# Nanobody variants against a Strongyloidea C6 domain-containing protein

The target is a C6 domain-containing protein from Strongyloidea.

Target sequence, possibly one domain of the protein: MSTLILLLSFLVYSVNTLPPKGCTSCLMVPVERHPHSGGFEVQKVIDAKGCFTQRLKCRGNKPNADTFVQFNQGSSGFLAHGEQEVKLECTNDGQWQFAHSGSESITVESMACLST

Starting nanobody, numbered sequentially along the chain: EVQLVESGGGLVQPGRSLTLSCAASGFPFSNAVMGWYRQAPGKQRELVALIDGGETLYADSVKGRFTISRDNAKNSIYLQMNSLRPEDTALYYCAKLDTKPYGNSLMFTNYWGQGTQVTVSS

Computed backbone of the complex, before any changes:
């Protein structure tokens, strides 16, 4: 199981048998499939603070096509000229959040990658 | 204040056509990224079409049947829906993507209208 493998990596840094911290308890964010979904890679890693992060790379269906990452069934997201990458951070409450300076965090419950 | 007012929904028979309209106000319209979403009973809201300048994007399920268009003089977008099917039954929402720079992309948060119901039934 991928979650167990990541927890073992975390345990090497802390103590072998410790239960997961809150910021290592996040499950994979569901990825929505849409008719114009682009190509897409999801990578989950542990950051320097020992917390899960999740990266989503959204690729267009053609070179230099615009890409559209949406959160939460279209409530928010990102439009880019070309491929893009977004990073989520697992909170101590076990939620994936997108945070950027100068703005409120977005709790992310689902994602999609679309291509124009 | 952003305002989006959808109209044009109704009950139609399969194979017929409808045009949805969305009148927009409270923002610079001609540069806005606009779109149509829909939510069928028991399903998640899904993108139907986007328009960004001269570029459009359609869901595969509507491609070739639906056309999004924009009239900057009327601050309006439209969705021409042809060859309607029962599975097109949904609450249709106009959306404005409120954008700001983020690295080499634009972050957006959607403003939604109240929706207009389209029901396709024989």
């Amino acid at each position: 199981m991928s979650t167990l493998i990541l927890l073992l990596s975390f345990l090497v840094y802390s103590v072998n048998t410790l239960p997961p911290k809150g910021c290592t308890s996040c499950l994979m964010v569901p990825v929505e499939r849409h008719p114009h979904s682009g190509g897409f890679e999801v990578q989950k890693v542990i950051d320097a603070k020992g917390c899960f992060t999740q990266r989503l790379k959204c690729r267009g269906n053609k070179p230099n096509a615009d890409t559209f990452v949406q959160f939460n069934q279209g409530s928010s997201g990102f439009l880019a000229h070309g491929e893009q990458e977004v990073k989520l951070e697992c909170t101590n409450d076990g939620q994936w959040q997108f945070a950027h300076s100068g703005s409120e965090s977005i709790t992310v419950e689902s994602m999609a990658c679309l291509s124009t | 204040e952003v305002q989006l007012v959808e109209s044009g929904g109704g009950l139609v028979q399969p194979g017929r056509s409808l045009t949805l309209s969305c009148a927009a106000s409270g923002f610079p319209f001609s540069n806005a990224v606009m779109g149509w979403y829909r939510q069928a009973p028991g399903k998640q809201r899904e993108l139907v079409a986007l328009i960004d300048g001269g570029e459009t994007l359609y869901a595969d399920s509507v491609k070739g049947r639906f056309t999004i268009s924009r009239d900057n003089a009327k601050n309006s977008i439209y969705l021409q829906m042809n060859s309607l099917r029962p599975e097109d039954t949904a609450l249709y929402y106009c959306a404005k993507l409120d954008t700001k720079p983020y690295g080499n992309s634009l972050m957006f948060t959607n403003y939604w209208g109240q929706g207009t119901q389209v029901t396709v039934s024989s």

All structures and outcomes here are computed predictions, and real binding may differ.

## CDR2 and target D66

The first round mutates E to R at position 55, in the binder's CDR2. After this mutation, the binder is predicted to gain affinity over the starting sequence. E55 has no stable contact with the target, whereas R55 forms a salt bridge with target D66. Replacing a negative charge with a long, positive side chain probably suits this acidic site. Binder Q44, D60 and K63 also gain contacts. R55 is carried forward into the parent sequence, the best design so far, on which each new mutation is made.

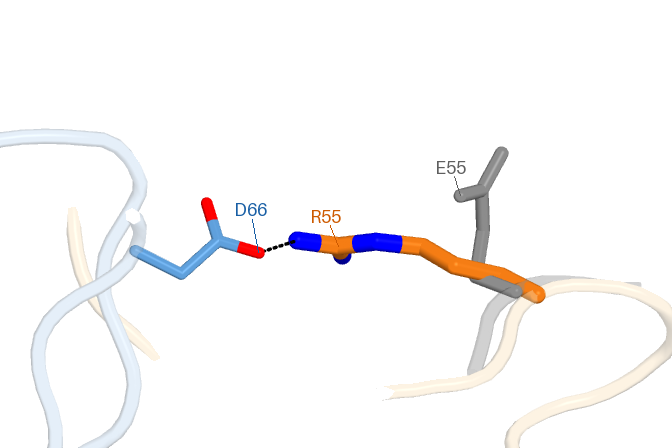
E to R at position 55 beside target D66, with the old binder laid onto the new pose, the old side chain gray, the new one orange and the target blue. Throughout, dashed lines are the polar contacts of just the one model drawn; the discussion ignores those that don't recur across predictions.

## CDR3 and the target's strand and aromatic patch

The next round changes F to N at position 108. This variant's predicted binding falls far short of the parent sequence's. Binder F108 lies against target F68, S76, G77, F78 and L79, and its backbone hydrogen-bonds to that of G77. With N108, no reliable pose emerges. A small polar amide presumably cannot fill the space of the aromatic ring, and F108 stays.

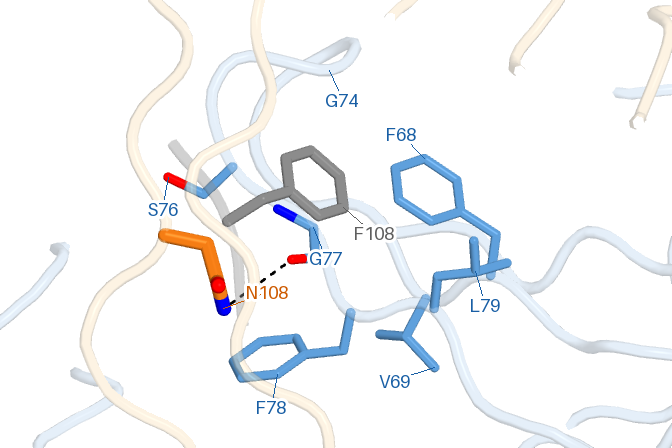
F to N at position 108, with target residues including F68, G77, F78 and L79.

Predicted binding after mutating Y to I at position 102 is weaker than that of the parent sequence. Binder Y102 rests on three target rings, F78, F98 and H100, while I102 reaches only F78 and H100. Nearby, binder K100 and S105 lose their contacts with target S103 and A80. A broad ring seems to cover this patch better than a branched aliphatic group, so Y102 is retained.

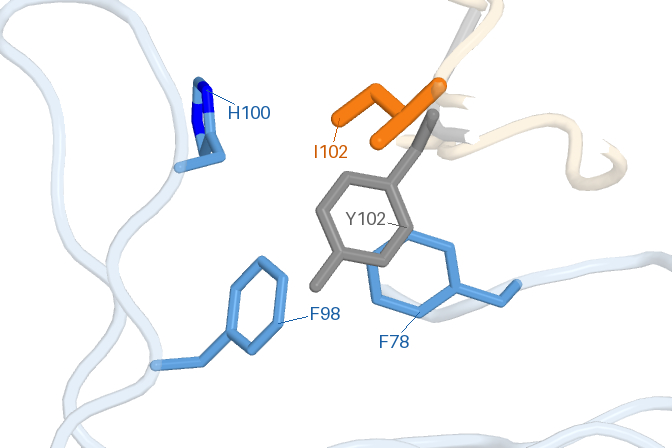
Y to I at position 102, with target F78, F98 and H100.

Benchmarked against the parent sequence, the variant with M to D at position 107 ranks lower for predicted binding. Binder M107 touches the same three target rings. D107 still meets F78 and makes hydrogen bonds to target H100 and the S101 backbone, but both it and binder Y102 lose contact with F98. The new bonds probably fail to repay the cost of putting a charge on a largely nonpolar surface. The mutation is dropped.

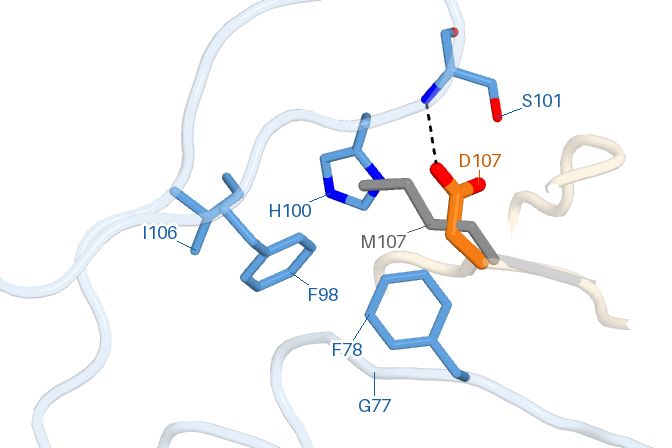
M to D at position 107, with target residues including F78, F98, H100 and S101.

The predicted effect of N to H at position 110 on binding is strongly negative. In the parent sequence, N110 lies against target S75, pairs backbone to backbone with it, and hydrogen-bonds to the backbone of target G74. The H110 variant cannot be placed on the target with confidence. Its ring may be too bulky for this close approach between the chains, and N110 remains.

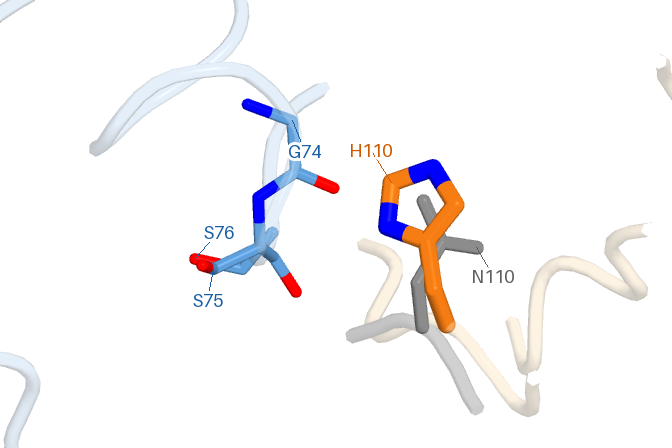
N to H at position 110, with target G74, S75 and S76.

When M to T at position 107 is introduced into the parent sequence, modelled binding declines. T107 keeps methionine's contacts with target F78 and H100 but misses F98, and binder Q44 loses a hydrogen bond to the target R33 backbone. Threonine is uncharged, so charge alone cannot explain both results at this position. A short, polar side chain probably offers too little hydrophobic surface. M107 is kept.

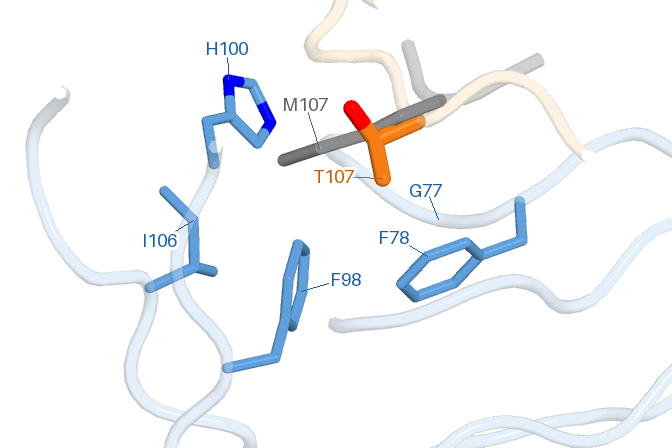
M to T at position 107, with target residues including F78, F98 and H100.

## CDR2 near target D66 and L79

After mutation of D to Y at position 52, the binder is expected to show a gain in affinity over the parent sequence. Binder D52 has no lasting contact in the parent, and in the starting model it sits near the like charge of target D66. Y52 hydrogen-bonds to D66 and packs against both D66 and target L79. Tyrosine plausibly suits this mixed surface because it removes an acid while supplying a hydroxyl and a ring. Several contacts elsewhere also shift. Y52 joins R55 in the parent sequence.

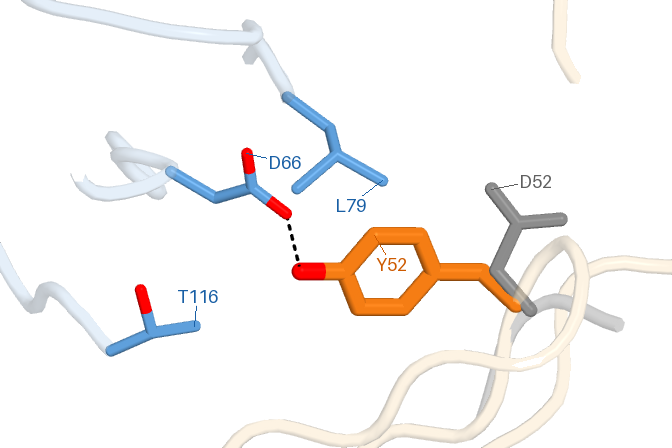
D to Y at position 52, with target D66, L79 and T116 and the old binder laid onto the new pose.

## The end of CDR3 and target S75

With T to Y at position 109, predicted binding parallels that of the parent sequence. Binder T109 only grazes target S75 and S76, whereas Y109 settles against target S76 and I106. The added contact brings no evident benefit, and T109 stays.

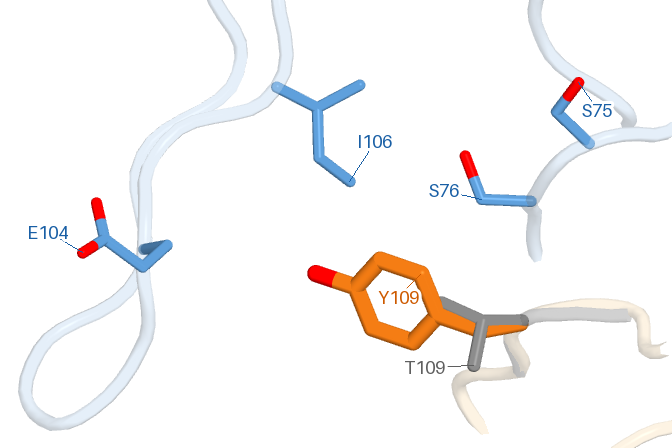
T to Y at position 109, with target S75, S76, E104 and I106.

Binding after N to T at position 110 is predicted to be stronger than the parent sequence's. T110 preserves both hydrogen bonds to the backbone of target G74 and S75, and it packs against S75. Elsewhere, binder Y37 gains a hydrogen bond to target Q70, and binder L97 meets target F68. A compact hydroxyl-bearing side chain may let the surrounding surfaces fit more closely, although the local contacts change little. T110 enters the parent sequence.

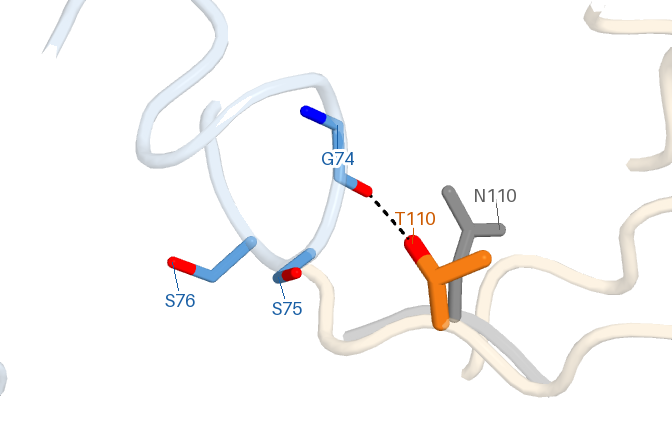
N to T at position 110, with target G74, S75 and S76.

## The interface rim and the CDR3 contacts

Compared with the parent sequence, the variant with G to S at position 54 ranks about equally for predicted binding. Neither residue makes a persistent contact from this CDR2 position, so the added hydroxyl appears to have no partner on the target. G54 remains.

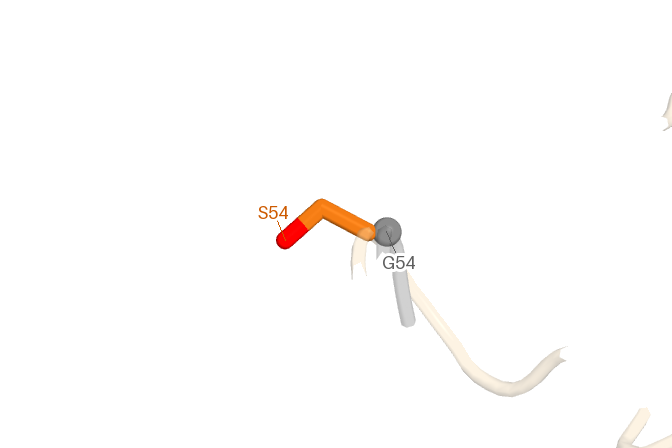
G to S at position 54, with no target residue near enough to be drawn.

The computed effect of K to M at position 100 on binding is roughly neutral. Binder K100 hydrogen-bonds to target S103, while M100 merely brushes target H100. The lost bond apparently contributes little, perhaps because water can satisfy the same groups. The parent sequence keeps K100.

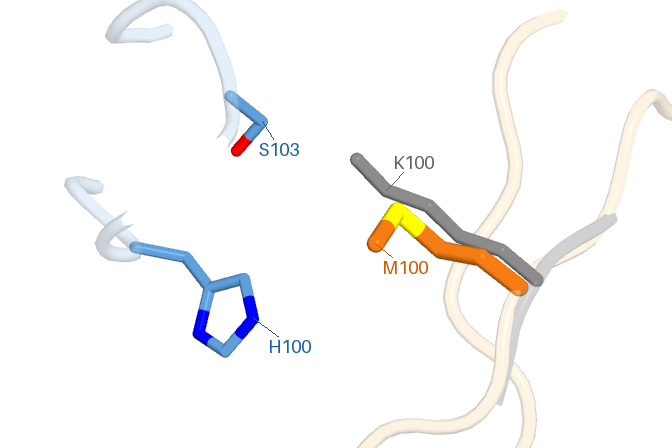
K to M at binder position 100, with target H100 and S103.

When T to S at position 110 is introduced into the parent sequence, predicted binding holds steady. Serine keeps the hydrogen bonds to target G74 and S75 and the packing against S75, although binder M107 loses touch with target F98. Threonine's methyl group therefore seems dispensable. With no clear gain, T110 is retained.

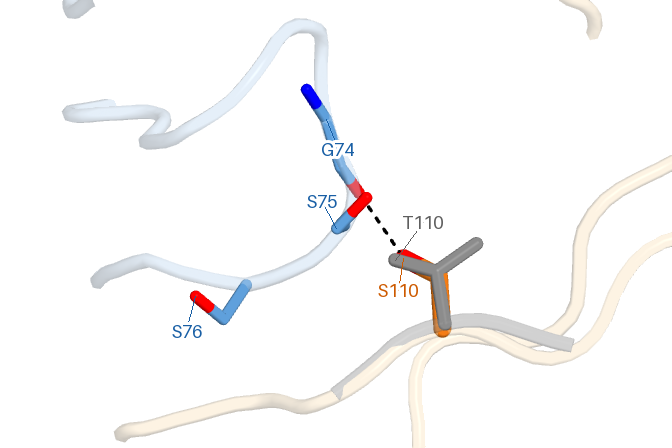
T to S at position 110, with target G74, S75 and S76.

After mutation of K to T at position 100, the binder is expected to show about the same affinity as the parent sequence. The hydrogen bond to target S103 disappears, and T100 finds no regular partner. This second substitution supports the inference that the bond matters little. It is not carried forward.

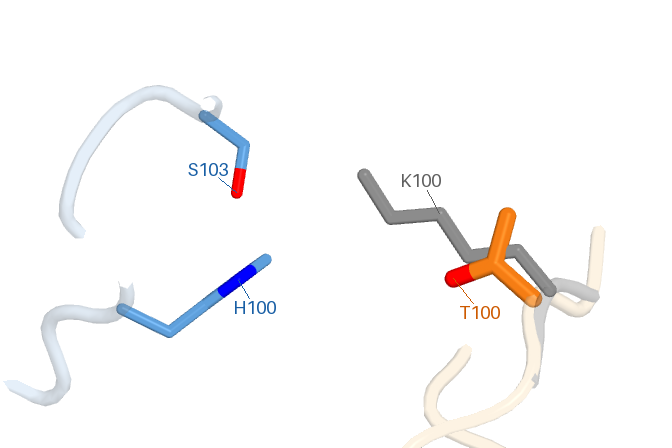
K to T at binder position 100, with target H100 and S103.

The variant with T to N at position 56 roughly matches the parent sequence in modelled binding. Both small polar residues make only glancing contact with target T116, so the exchange hardly alters the interface. T56 stays.

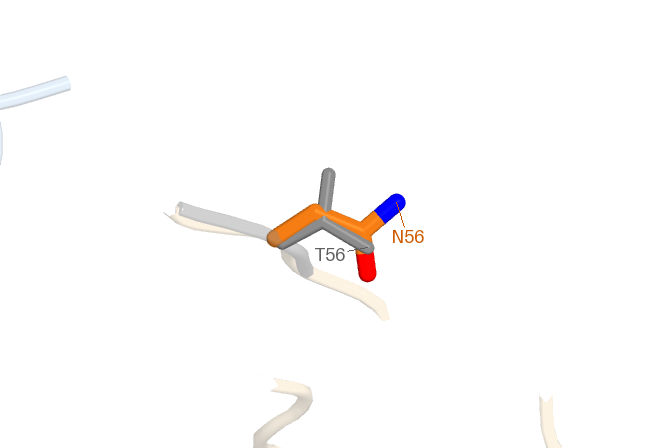
T to N at position 56, with no target residue within drawing distance.

Predicted binding after V to I at position 33, in CDR1, is about the same as the parent sequence's. Valine only skims target L79, and isoleucine does no more despite its extra carbon. V33 is kept.

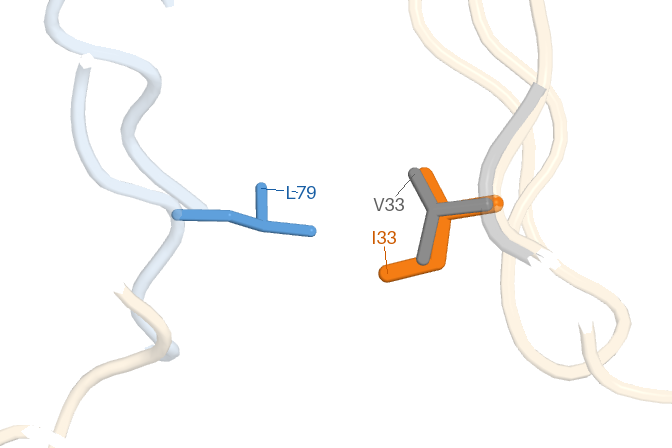
V to I at position 33, with target L79.

Set against the parent sequence, the variant with M to L at position 107 ranks about level for computed binding. L107 contacts target F78 and H100 but gives up F98. Threonine has the same partners and fares worse than methionine, which suggests that a sizeable nonpolar side chain matters more than reaching F98. M107 remains in place.

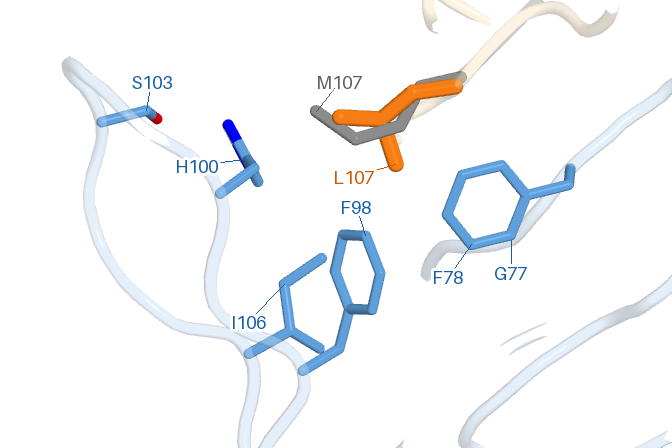
M to L at position 107, with target residues including F78, F98 and H100.

The effect of T to L at position 110 on binding is predicted to be negative. L110 rests against target G74 but loses threonine's hydrogen bonds to G74 and S75. In the binder's framework, R45 loses its hydrogen bonds with target Q73, and W112 parts from target G74. Leucine has no polar side-chain group, and its bulk may hold the backbones apart, as proposed for histidine. The parent sequence keeps T110.

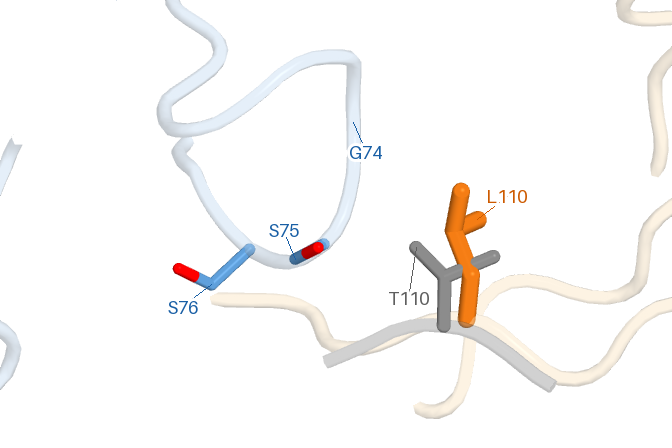
T to L at position 110, with target G74, S75 and S76.

## The surface around target F68

When L to Y at position 50 is introduced into the parent sequence, predicted binding is essentially unchanged. Y50 keeps leucine's contact with target F68 and adds a hydrogen bond to target Q70. Among other shifts, binder Y52 and L57 gain contact with F68, while binder L47 and L97 lose it. These gains and losses may cancel, and L50 stays.

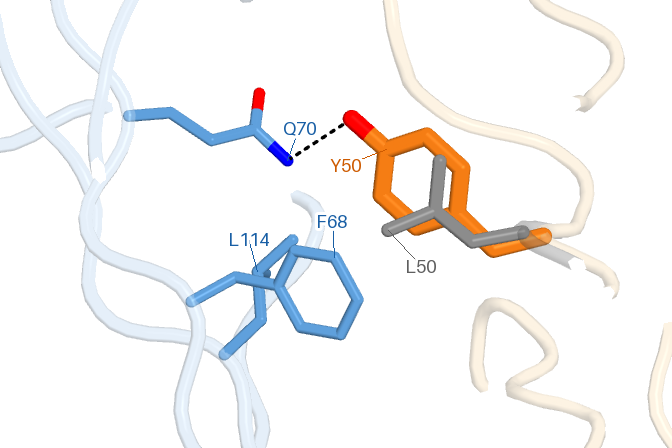
L to Y at position 50, with target F68, Q70 and L114.

## The whole interface

The best design of the series carries three mutations: D to Y at position 52, E to R at position 55 and N to T at position 110. It ranks far above the starting nanobody for predicted binding, and its interface is modelled with confidence.

Final sequence: EVQLVESGGGLVQPGRSLTLSCAASGFPFSNAVMGWYRQAPGKQRELVALIYGGRTLYADSVKGRFTISRDNAKNSIYLQMNSLRPEDTALYYCAKLDTKPYGNSLMFTTYWGQGTQVTVSS

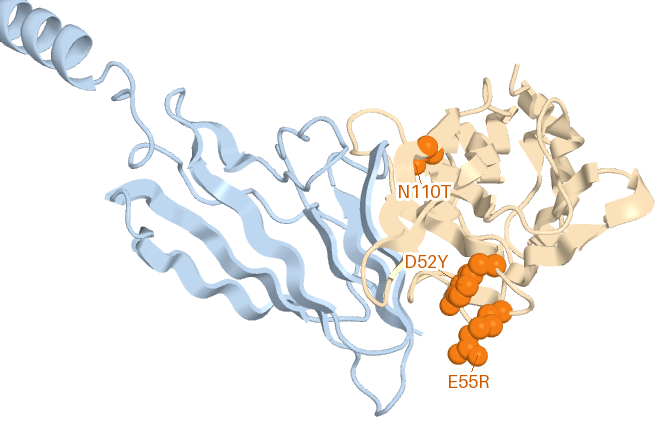
The final complex, with the target pale blue, the binder pale orange and the side chains that differ from the start as orange spheres.

The predictions favor a binder whose CDR3 runs along the target strand from S75 to L79, making backbone hydrogen bonds from binder positions 106, 108 and 110. Large side chains cover the neighboring target rings: phenylalanine at 108 for F68 and F78, tyrosine at 102 for F78, F98 and H100, and methionine or leucine at 107 for the same patch. Position 110 does best with threonine or serine, both small and able to hydrogen-bond to the target G74 backbone.

In CDR2, the predictions favor partners for target D66, with arginine at 55 supplying a salt bridge and tyrosine at 52 a hydrogen bond and packing. Binder L47, L50 and L97 surround target F68, while framework residues Y37, Q44, R45 and W112 meet target Q70, Q73 and G74. Of these binder positions only 50 is varied, and it also accepts tyrosine. Positions 33, 54, 56, 100 and 109 tolerate the substitutions tried without clear benefit.

The predictions disfavor acidic residues at binder positions 52 and 55, short polar or charged residues at 107, and isoleucine in place of the ring at 102. They also disfavor bulky residues at 110, where leucine lowers predicted binding. The largest predicted losses come from histidine at 110 and from replacing the aromatic ring at 108 with asparagine.